# Minibinder designs against a bacterial catechol 2,3-dioxygenase-like enzyme

The target is a bacterial enzyme of the catechol 2,3-dioxygenase-like lactoylglutathione lyase family.

Target sequence: MKVQKIDHVGINVNDLSAAKAFFLDIGFEVRAEWEMEGELLDRVVGLRGAKTACIALGASDSQAWIELVKYDHPSDENEIQQTHANTPGIRHIAIEVEDIEAIVAKLKQKGMETFSEIQQYEQSYKLCYVRGPEGIILELAEKVK

Starting minibinder: MMIVRLRVGEDEWLRIEVDDKGRVSRDDLRRVLKFFGLDESYLEEFENQNFAALLIMAFAERRARN

Predicted starting complex, target first:
Amino acid sequence: MKVQKIDHVGINVNDLSAAKAFFLDIGFEVRAEWEMEGELLDRVVGLRGAKTACIALGASDSQAWIELVKYDHPSDENEIQQTHANTPGIRHIAIEVEDIEAIVAKLKQKGMETFSEIQQYEQSYKLCYVRGPEGIILELAEKVK
Amino acid sequence: MMIVRLRVGEDEWLRIEVDDKGRVSRDDLRRVLKFFGLDESYLEEFENQNFAALLIMAFAERRARN
Repeated sequence: MKVQKIDHVGINVNDLSAAKAFFLDIGFEVRAEWEMEGELLDRVVGLRGAKTACIALGASDSQAWIELVKYDHPSDENEIQQTHANTPGIRHIAIEVEDIEAIVAKLKQKGMETFSEIQQYEQSYKLCYVRGPEGIILELAEKVK
Repeated sequence: MMIVRLRVGEDEWLRIEVDDKGRVSRDDLRRVLKFFGLDESYLEEFENQNFAALLIMAFAERRARN
């Protein structure tokens, strides 16, 4: 019995366009966009009448990818609660980047918030948590060379 | 059955029917491979895969060249 890899991470959003723009600003690339519906989908996701719109986002050489999913039906109309680093559940995704200072400056210019100034842990990494749309939290990390 | 609508252009969509075993027709498989920039040599590798496995394999083979 063995886990082979983390293949992808699914992130549900109600505003695909805003979420897509956020990840593109970080440096992800769109690999595909598709929509799904039907009884097979319902069985897979455990819902009735499911209709989804999806975007696959990839990084350069990384095999793991991000799947953005909007459920057009059934929609989740609940308000997104305030999220913090300690909020239970899936909380953040760590993304290794190049030029973290430029990325953070770009995101701030577009109105995103960071949890702190960029932090450096000795000769290992520079780190910054950023708050994206809809309660998404990313940890941006860059190796110190 | 599942219907997948894959965006292959700015206003162009490919409609793919996925049967109850998760498989797609050989013709649709060719169209999907073409979209991902994979040649027909992948056809034998992919043709008996369910659609979810096909997407995972195609994403793994696709580079940032798109």

Every structure and effect described here comes from computational prediction, and no binding has been measured.

## Design 1

Together, p.Leu6Lys and p.Arg7Tyr in the binder's first strand and p.Ile56Val and p.Ala64Val in its third helix are predicted to be severely damaging. The complex can no longer be placed reliably, so new contacts cannot be read. Losing Arg7's salt bridge to target Glu33 may contribute. The starting sequence remains the working design, which changes only when a design outranks it.

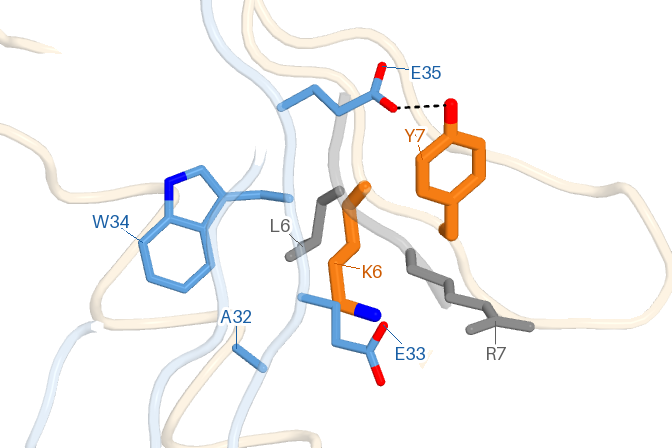
Binder replacements p.Arg7Tyr and p.Leu6Lys beside target Ala32 to Glu35, with old side chains gray, new ones orange and target residues blue. Throughout, dashed lines are the polar contacts of just the one model drawn; the text counts only contacts that most of the models share.

## Design 2

The pair p.Arg7Lys and p.Arg63Lys is predicted to be neutral and is not kept. Lys7 retains the backbone hydrogen bond and side-chain contact with target Glu33 but loses the salt bridge. In the third helix, Lys63 hydrogen-bonds to the backbone of target Ser60, Asp61 and Ser62, where arginine had no stable partner. These changes may offset each other, or both may matter little.

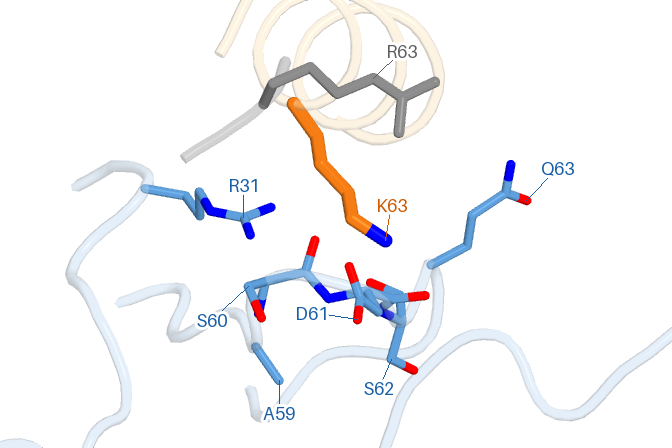
Binder replacement p.Arg63Lys near target Ser60, Asp61 and Ser62.

## Design 3

With p.Ile3Leu, p.Leu6Ser, p.Phe59Leu and p.Arg63Met, the design ranks far lower. Binder Phe59 lay against target Ala32, Ala56 and Trp65, whereas leucine reaches only Trp65. Met63 meets target Arg31 and Trp65. Leu3 keeps its backbone bond to target Glu37 and Ser6 stays marginal, but binder Met1 loses its backbone bond to target Leu40. Poorer hydrophobic coverage is one plausible cause.

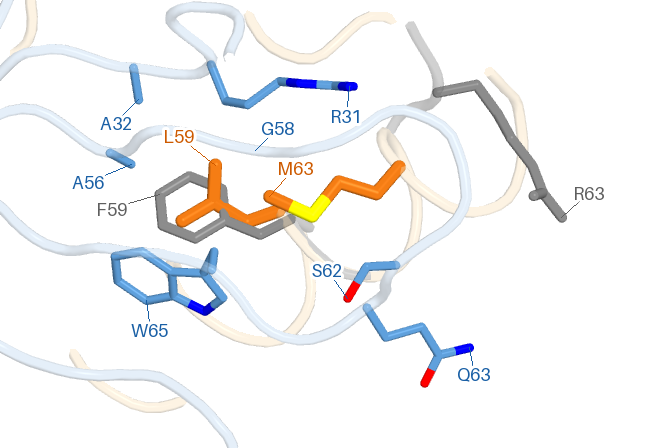
Binder replacements p.Phe59Leu and p.Arg63Met near target Arg31, Ala32, Ala56 and Trp65.

## Design 4

Combining p.Leu6Val with p.Arg7Glu is predicted to diminish binding sharply. The backbone bond to target Glu33 survives, but Glu7 puts a negative charge where arginine formed a salt bridge, and repulsion probably contributes. Val6, like leucine, only grazes the target. Binder Arg63 also approaches the similarly charged target Arg31.

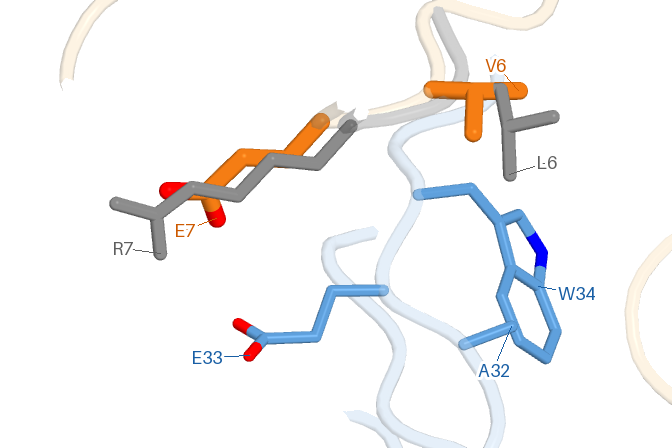
Binder replacements p.Arg7Glu and p.Leu6Val beside target Ala32, Glu33 and Trp34.

## Design 5

The replacements p.Arg5Ala, p.Asp20Val, p.Phe59Trp and p.Ala64Gly are predicted to be deleterious as a group. Ala5 gives up the salt bridge to target Glu35, and Val20, in a binder loop, gives up the one to target Arg43. The larger Trp59 keeps target Trp65 but trades Ala32 and Ala56 for Arg31, Leu57 and Gly58. Gly64 makes no lasting contact and may weaken its helix.

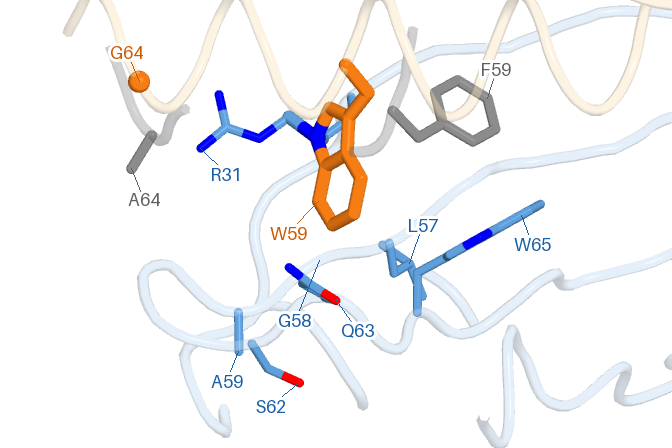
Binder replacements p.Phe59Trp and p.Ala64Gly, with target Arg31, Leu57, Gly58 and Trp65.

## Design 6

Introducing p.Glu17Asn in the second strand and p.Ala52Lys in the third helix is predicted to boost binding. Alanine had no stable target contact, but Lys52 lays its long hydrocarbon stem against target Trp34 and Trp65 and forms a salt bridge with Glu67. Binder Phe51, Leu55 and Ile56 gain contacts with target Trp34, Ala32 and Arg31, respectively, while Phe36 leaves Ala32.

Position 17 stays off the interface, so Lys52 is the likelier source, although it is not tested alone. Both replacements enter the working design.

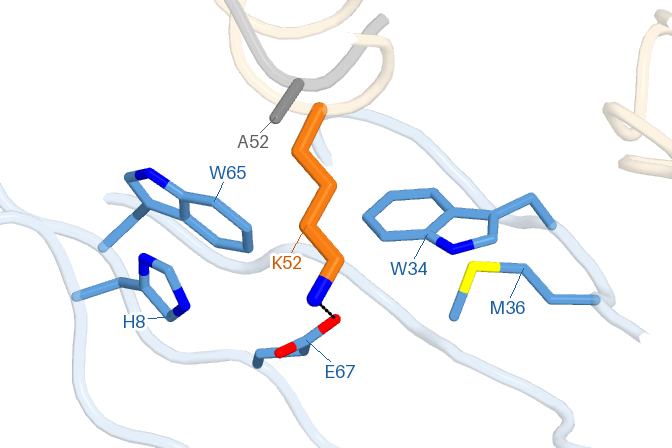
Binder replacement p.Ala52Lys near target Trp34, Trp65 and Glu67, with the old binder laid onto the new pose.

## Design 7

The first-strand pair p.Val4Arg and p.Arg5Asn ranks far below the working design. Val4 rested on target Trp34, while arginine lies against Met36 instead, bringing charge to a nonpolar patch. Asn5 keeps the backbone bond to target Glu35 but loses arginine's salt bridge to Glu37. The binder's Met1 backbone bond to target Leu40 and its Asp20 salt bridge to target Arg43 also disappear.

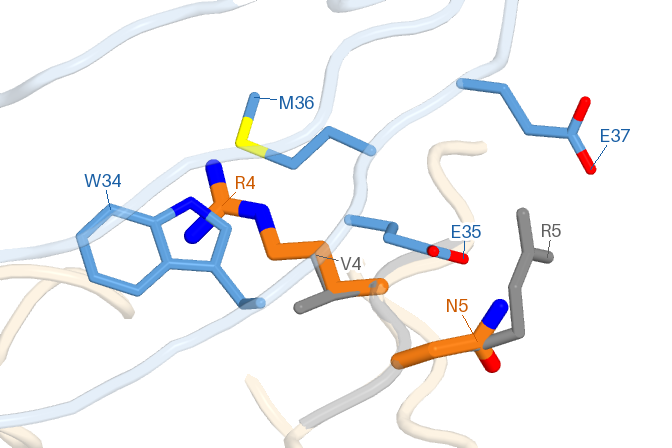
Binder replacements p.Arg5Asn and p.Val4Arg beside target Trp34 to Glu37.

## Design 8

Made together, p.Met1Gly, p.Arg7Lys, p.Ile56Leu and p.Arg63Lys are predicted to be advantageous. Gly1 preserves the backbone bonds to target Glu39 and Leu40, which need no side chain, and binder Met2 gains contact with target Gly38. Leu56 adds target Ala56 to its neighbors Arg31 and Trp65. Lys63 keeps the salt bridge to target Glu29 that arginine had acquired, without crowding the positive Arg31, though it leaves Ser60.

The salt bridges from binder positions 7 and 20 to target Glu33 and Arg43 are lost. The lysine pair was neutral in an earlier background, which hints at Gly1 or Leu56 without isolating either. All four replacements join the working design.

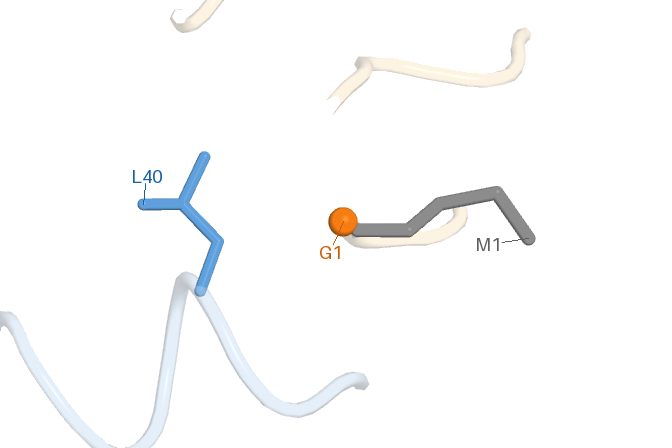
Binder replacement p.Met1Gly beside target Leu40.

## Design 9

The combination of p.Trp13Arg in the second strand and p.Asn48Arg in a loop is predicted to be very harmful. Arg13 exchanges tryptophan's contact with target Glu35 for a salt bridge, and position 48 stays clear of the target. Binder Leu55 loses target Ala32, and binder Phe59 loses target Glu29. These changes do not readily explain so large a drop.

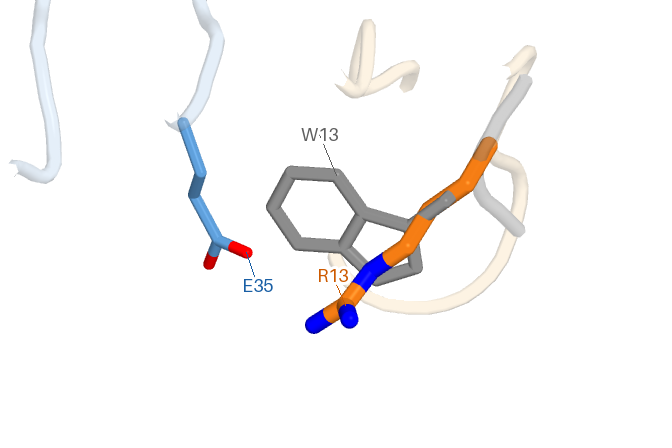
Binder replacement p.Trp13Arg beside target Glu35.

## Design 10

Pairing p.Asn50Arg with p.Leu55Ile is predicted to be tolerated, without improving on the working design. Arg50, in a loop, only brushes target Asp7. Ile55 lets go of target Ala32 but stays against Trp34, so either hydrophobic shape seems serviceable. Binder Val4 gains target Met36, and binder Asp20 recovers its salt bridge to target Arg43.

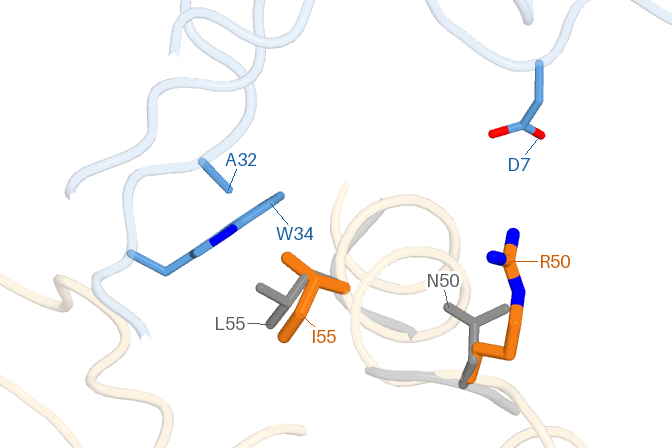
Binder replacements p.Leu55Ile and p.Asn50Arg near target Asp7, Ala32 and Trp34.

## Design 11

Here p.Trp13Arg comes with p.Phe46Leu in the second helix, and the pair is predicted to be harmless, though not helpful enough to keep. Arg13 forms a salt bridge with target Glu35 while binder Arg5 loses its own, suggesting a swap of partners. Binder Lys7 gains one with target Glu33, and position 46 stays off the interface. Arg13 alone therefore seems unlikely to explain design 9.

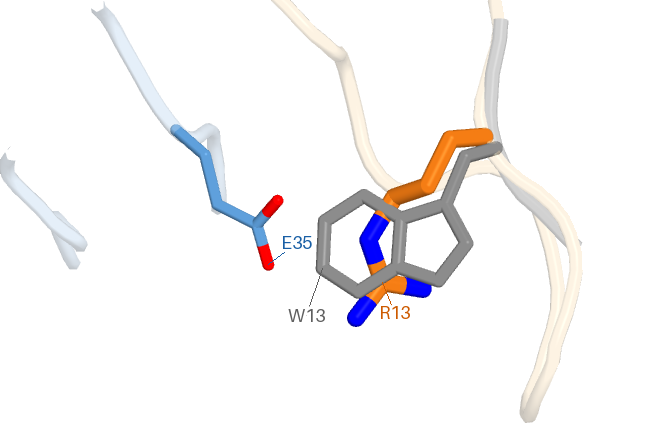
Binder replacement p.Trp13Arg next to target Glu35.

## Design 12

When p.Trp13Arg accompanies p.Phe51Leu, the design ranks lower. Arg13 now finds no stable partner, and binder Lys7 takes over Arg5's salt bridge to target Glu35. Phe51 lay against target Trp34, but leucine merely skims Met36, and binder Val4 also leaves Trp34. Since Arg13 was tolerated in design 11, reduced coverage of the tryptophan is the likelier cause.

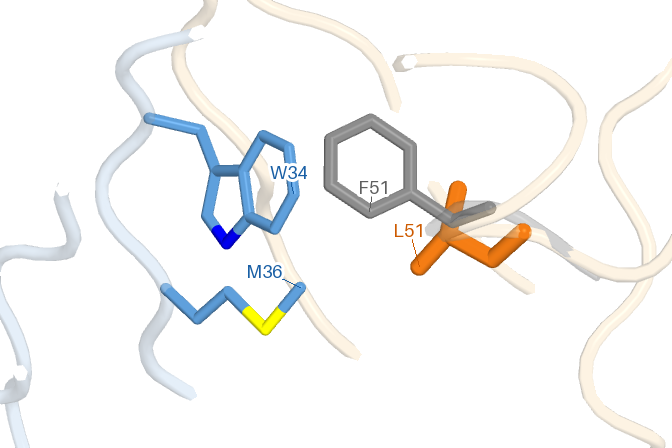
Binder replacement p.Phe51Leu near target Trp34 and Met36.

## Design 13

The replacements p.Leu43Val, in the second helix, and p.Asn48Lys are predicted to be neutral and are set aside. Neither position engages the target before or after. A positive charge at binder position 48 can thus be accommodated, which leaves design 9 unexplained.

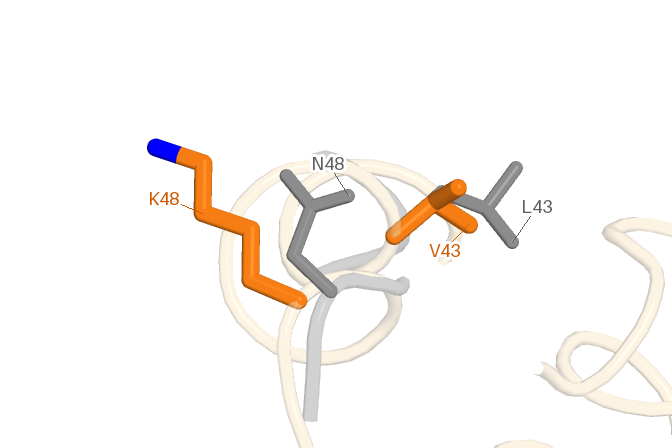
Binder replacements p.Leu43Val and p.Asn48Lys, with no target residue close enough to draw.

## Design 14

The set p.Arg5Glu, p.Leu6Phe, p.Phe51Asp and p.Leu55Ile is predicted to be strongly deleterious. Glu5 loses the salt bridges to target Glu35 and Glu37 and sits close to the negative Glu35. Phe6 reaches target Trp34, but Asp51 and Ile55 no longer do. The binder shifts, and Lys52 loses target Trp34 and Glu67. Charge repulsion and loss of the helix's hydrophobic contacts probably both contribute.

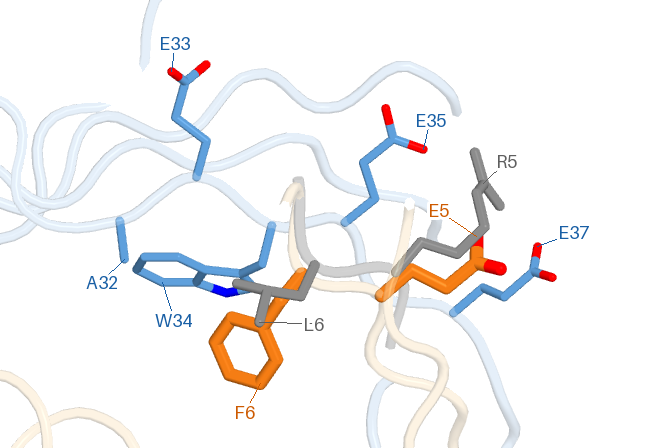
Binder replacements p.Arg5Glu and p.Leu6Phe beside target Glu33, Trp34, Glu35 and Glu37.

## Design 15

A large loss of binding is predicted for p.Phe59Leu with p.Lys63Glu. Leu59 retains target Arg31 but loses Glu29, and Glu63 switches its salt bridge from target Glu29 to Arg31. Binder Leu55 also leaves target Ala32. The new charge pair apparently cannot compensate for the lost contacts, though the two replacements cannot be separated.

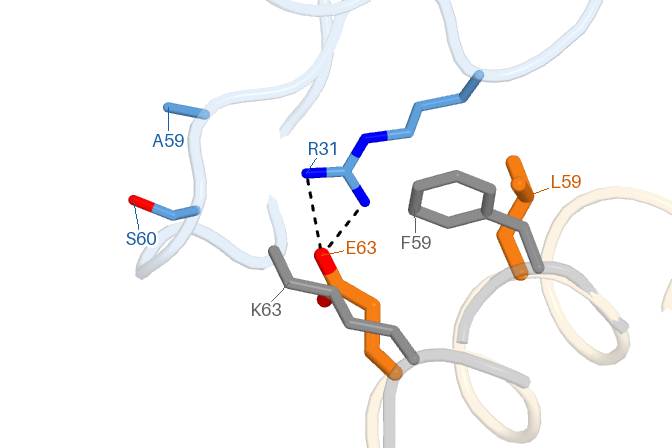
Binder replacements p.Lys63Glu and p.Phe59Leu near target Arg31, Ala59 and Ser60, with the old binder laid onto the new pose.

## Design 16

Together, p.Lys52His and p.Phe59Tyr are predicted to be harmful. His52 keeps target Trp34 but loses Met36 and Trp65, and its link to Glu67 becomes a hydrogen bond in place of a salt bridge. Tyr59 stays against target Arg31 and hydrogen-bonds to Glu29. Histidine is shorter than lysine and usually uncharged, which may explain the decline.

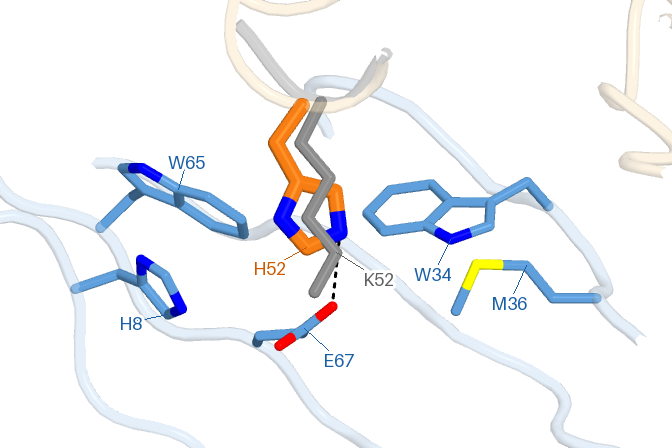
Binder replacement p.Lys52His near target Trp34, Met36, Trp65 and Glu67.

## Design 17

A design carrying p.Arg5Glu, p.Asp19Asn, p.Leu55Asp and p.Leu56Phe ranks lower. Glu5 forfeits the salt bridges to target Glu35 and Glu37, while Asn19 remains peripheral. Asp55 withdraws from target Ala32 and Trp34, and Phe56 takes its place as the binder shifts. Binder Phe51 and Lys52 lose target Trp34, and Lys52 also loses Glu67. The bulkier ring seems unable to make up for this.

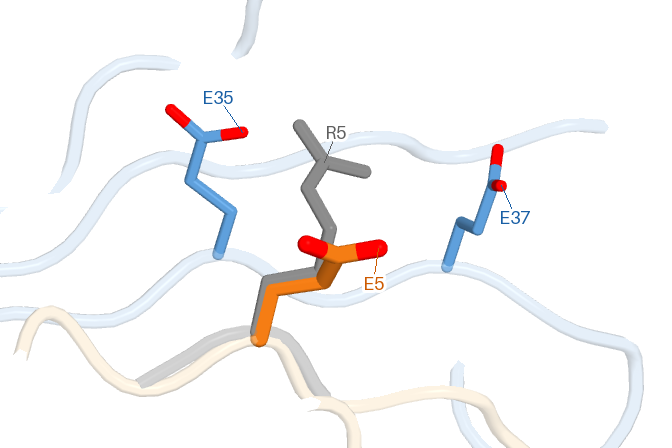
Binder replacement p.Arg5Glu near target Glu35 and Glu37.

## Design 18

The pair p.Arg5Ala and p.Leu6Phe is predicted to be highly damaging. Ala5 keeps its backbone bond to target Glu35 but cannot form salt bridges. Phe6 settles against target Trp34 as binder Phe51 and Lys52 lose it, and binder Leu55 leaves target Ala32. As in design 14, the new ring may compete with the helix for the tryptophan.

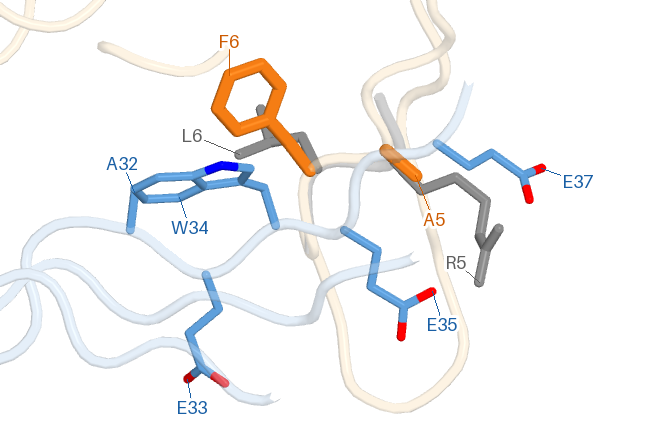
Binder replacements p.Arg5Ala and p.Leu6Phe beside target Glu33, Trp34, Glu35 and Glu37.

## The resulting binder

Design 8 is the best overall, ranking above the start with a confidently predicted interface. It carries p.Met1Gly, p.Arg7Lys, p.Glu17Asn, p.Ala52Lys, p.Ile56Leu and p.Arg63Lys.

Final sequence: GMIVRLKVGEDEWLRINVDDKGRVSRDDLRRVLKFFGLDESYLEEFENQNFKALLLMAFAERKARN

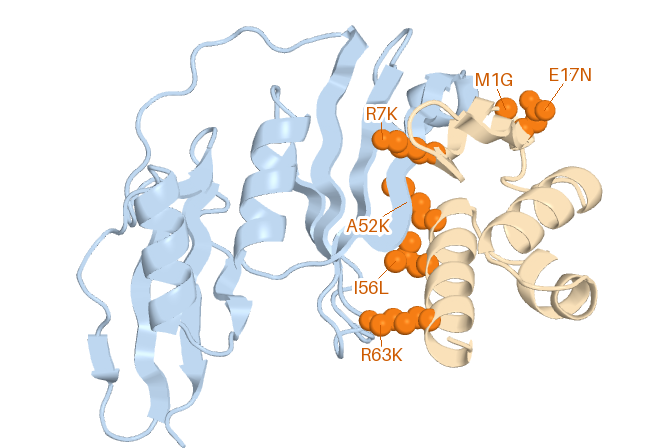
The final complex, with the target pale blue, the binder pale orange and side chains that differ from the start as orange spheres.

## What the predictions favor

The predictions favor a binder strand paired with the target's acidic strand, with backbone bonds from binder positions 3, 5 and 7 to target Glu37, Glu35 and Glu33. Arginine suits position 5, and arginine or lysine suits position 7. Glycine suffices at position 1, while hydrophobic Met2 and Val4 cover target Met36, Leu40, Leu41 and Trp34.

On the binder's third helix, they favor a long, positive Lys52 that spans target Trp34 and Trp65 to reach Glu67. Around it, Phe51, leucine or isoleucine at 55, and Leu56 supply hydrophobic contact with target Trp34, Ala56 and Trp65. Phe59 and Lys63 complete the interface at target Glu29 and Arg31.

They disfavor acidic residues at binder positions 5, 7, 51, 55 and 63, and any replacement tried at Arg5 or Phe59. Every design altering binder Leu6 also ranks far lower despite that residue's slight target contact, perhaps because it supports the binder's own fold. All these replacements come in combinations, so the cautions are inferences. A new salt bridge is no guarantee of better predicted binding, especially when hydrophobic contact is lost along the way.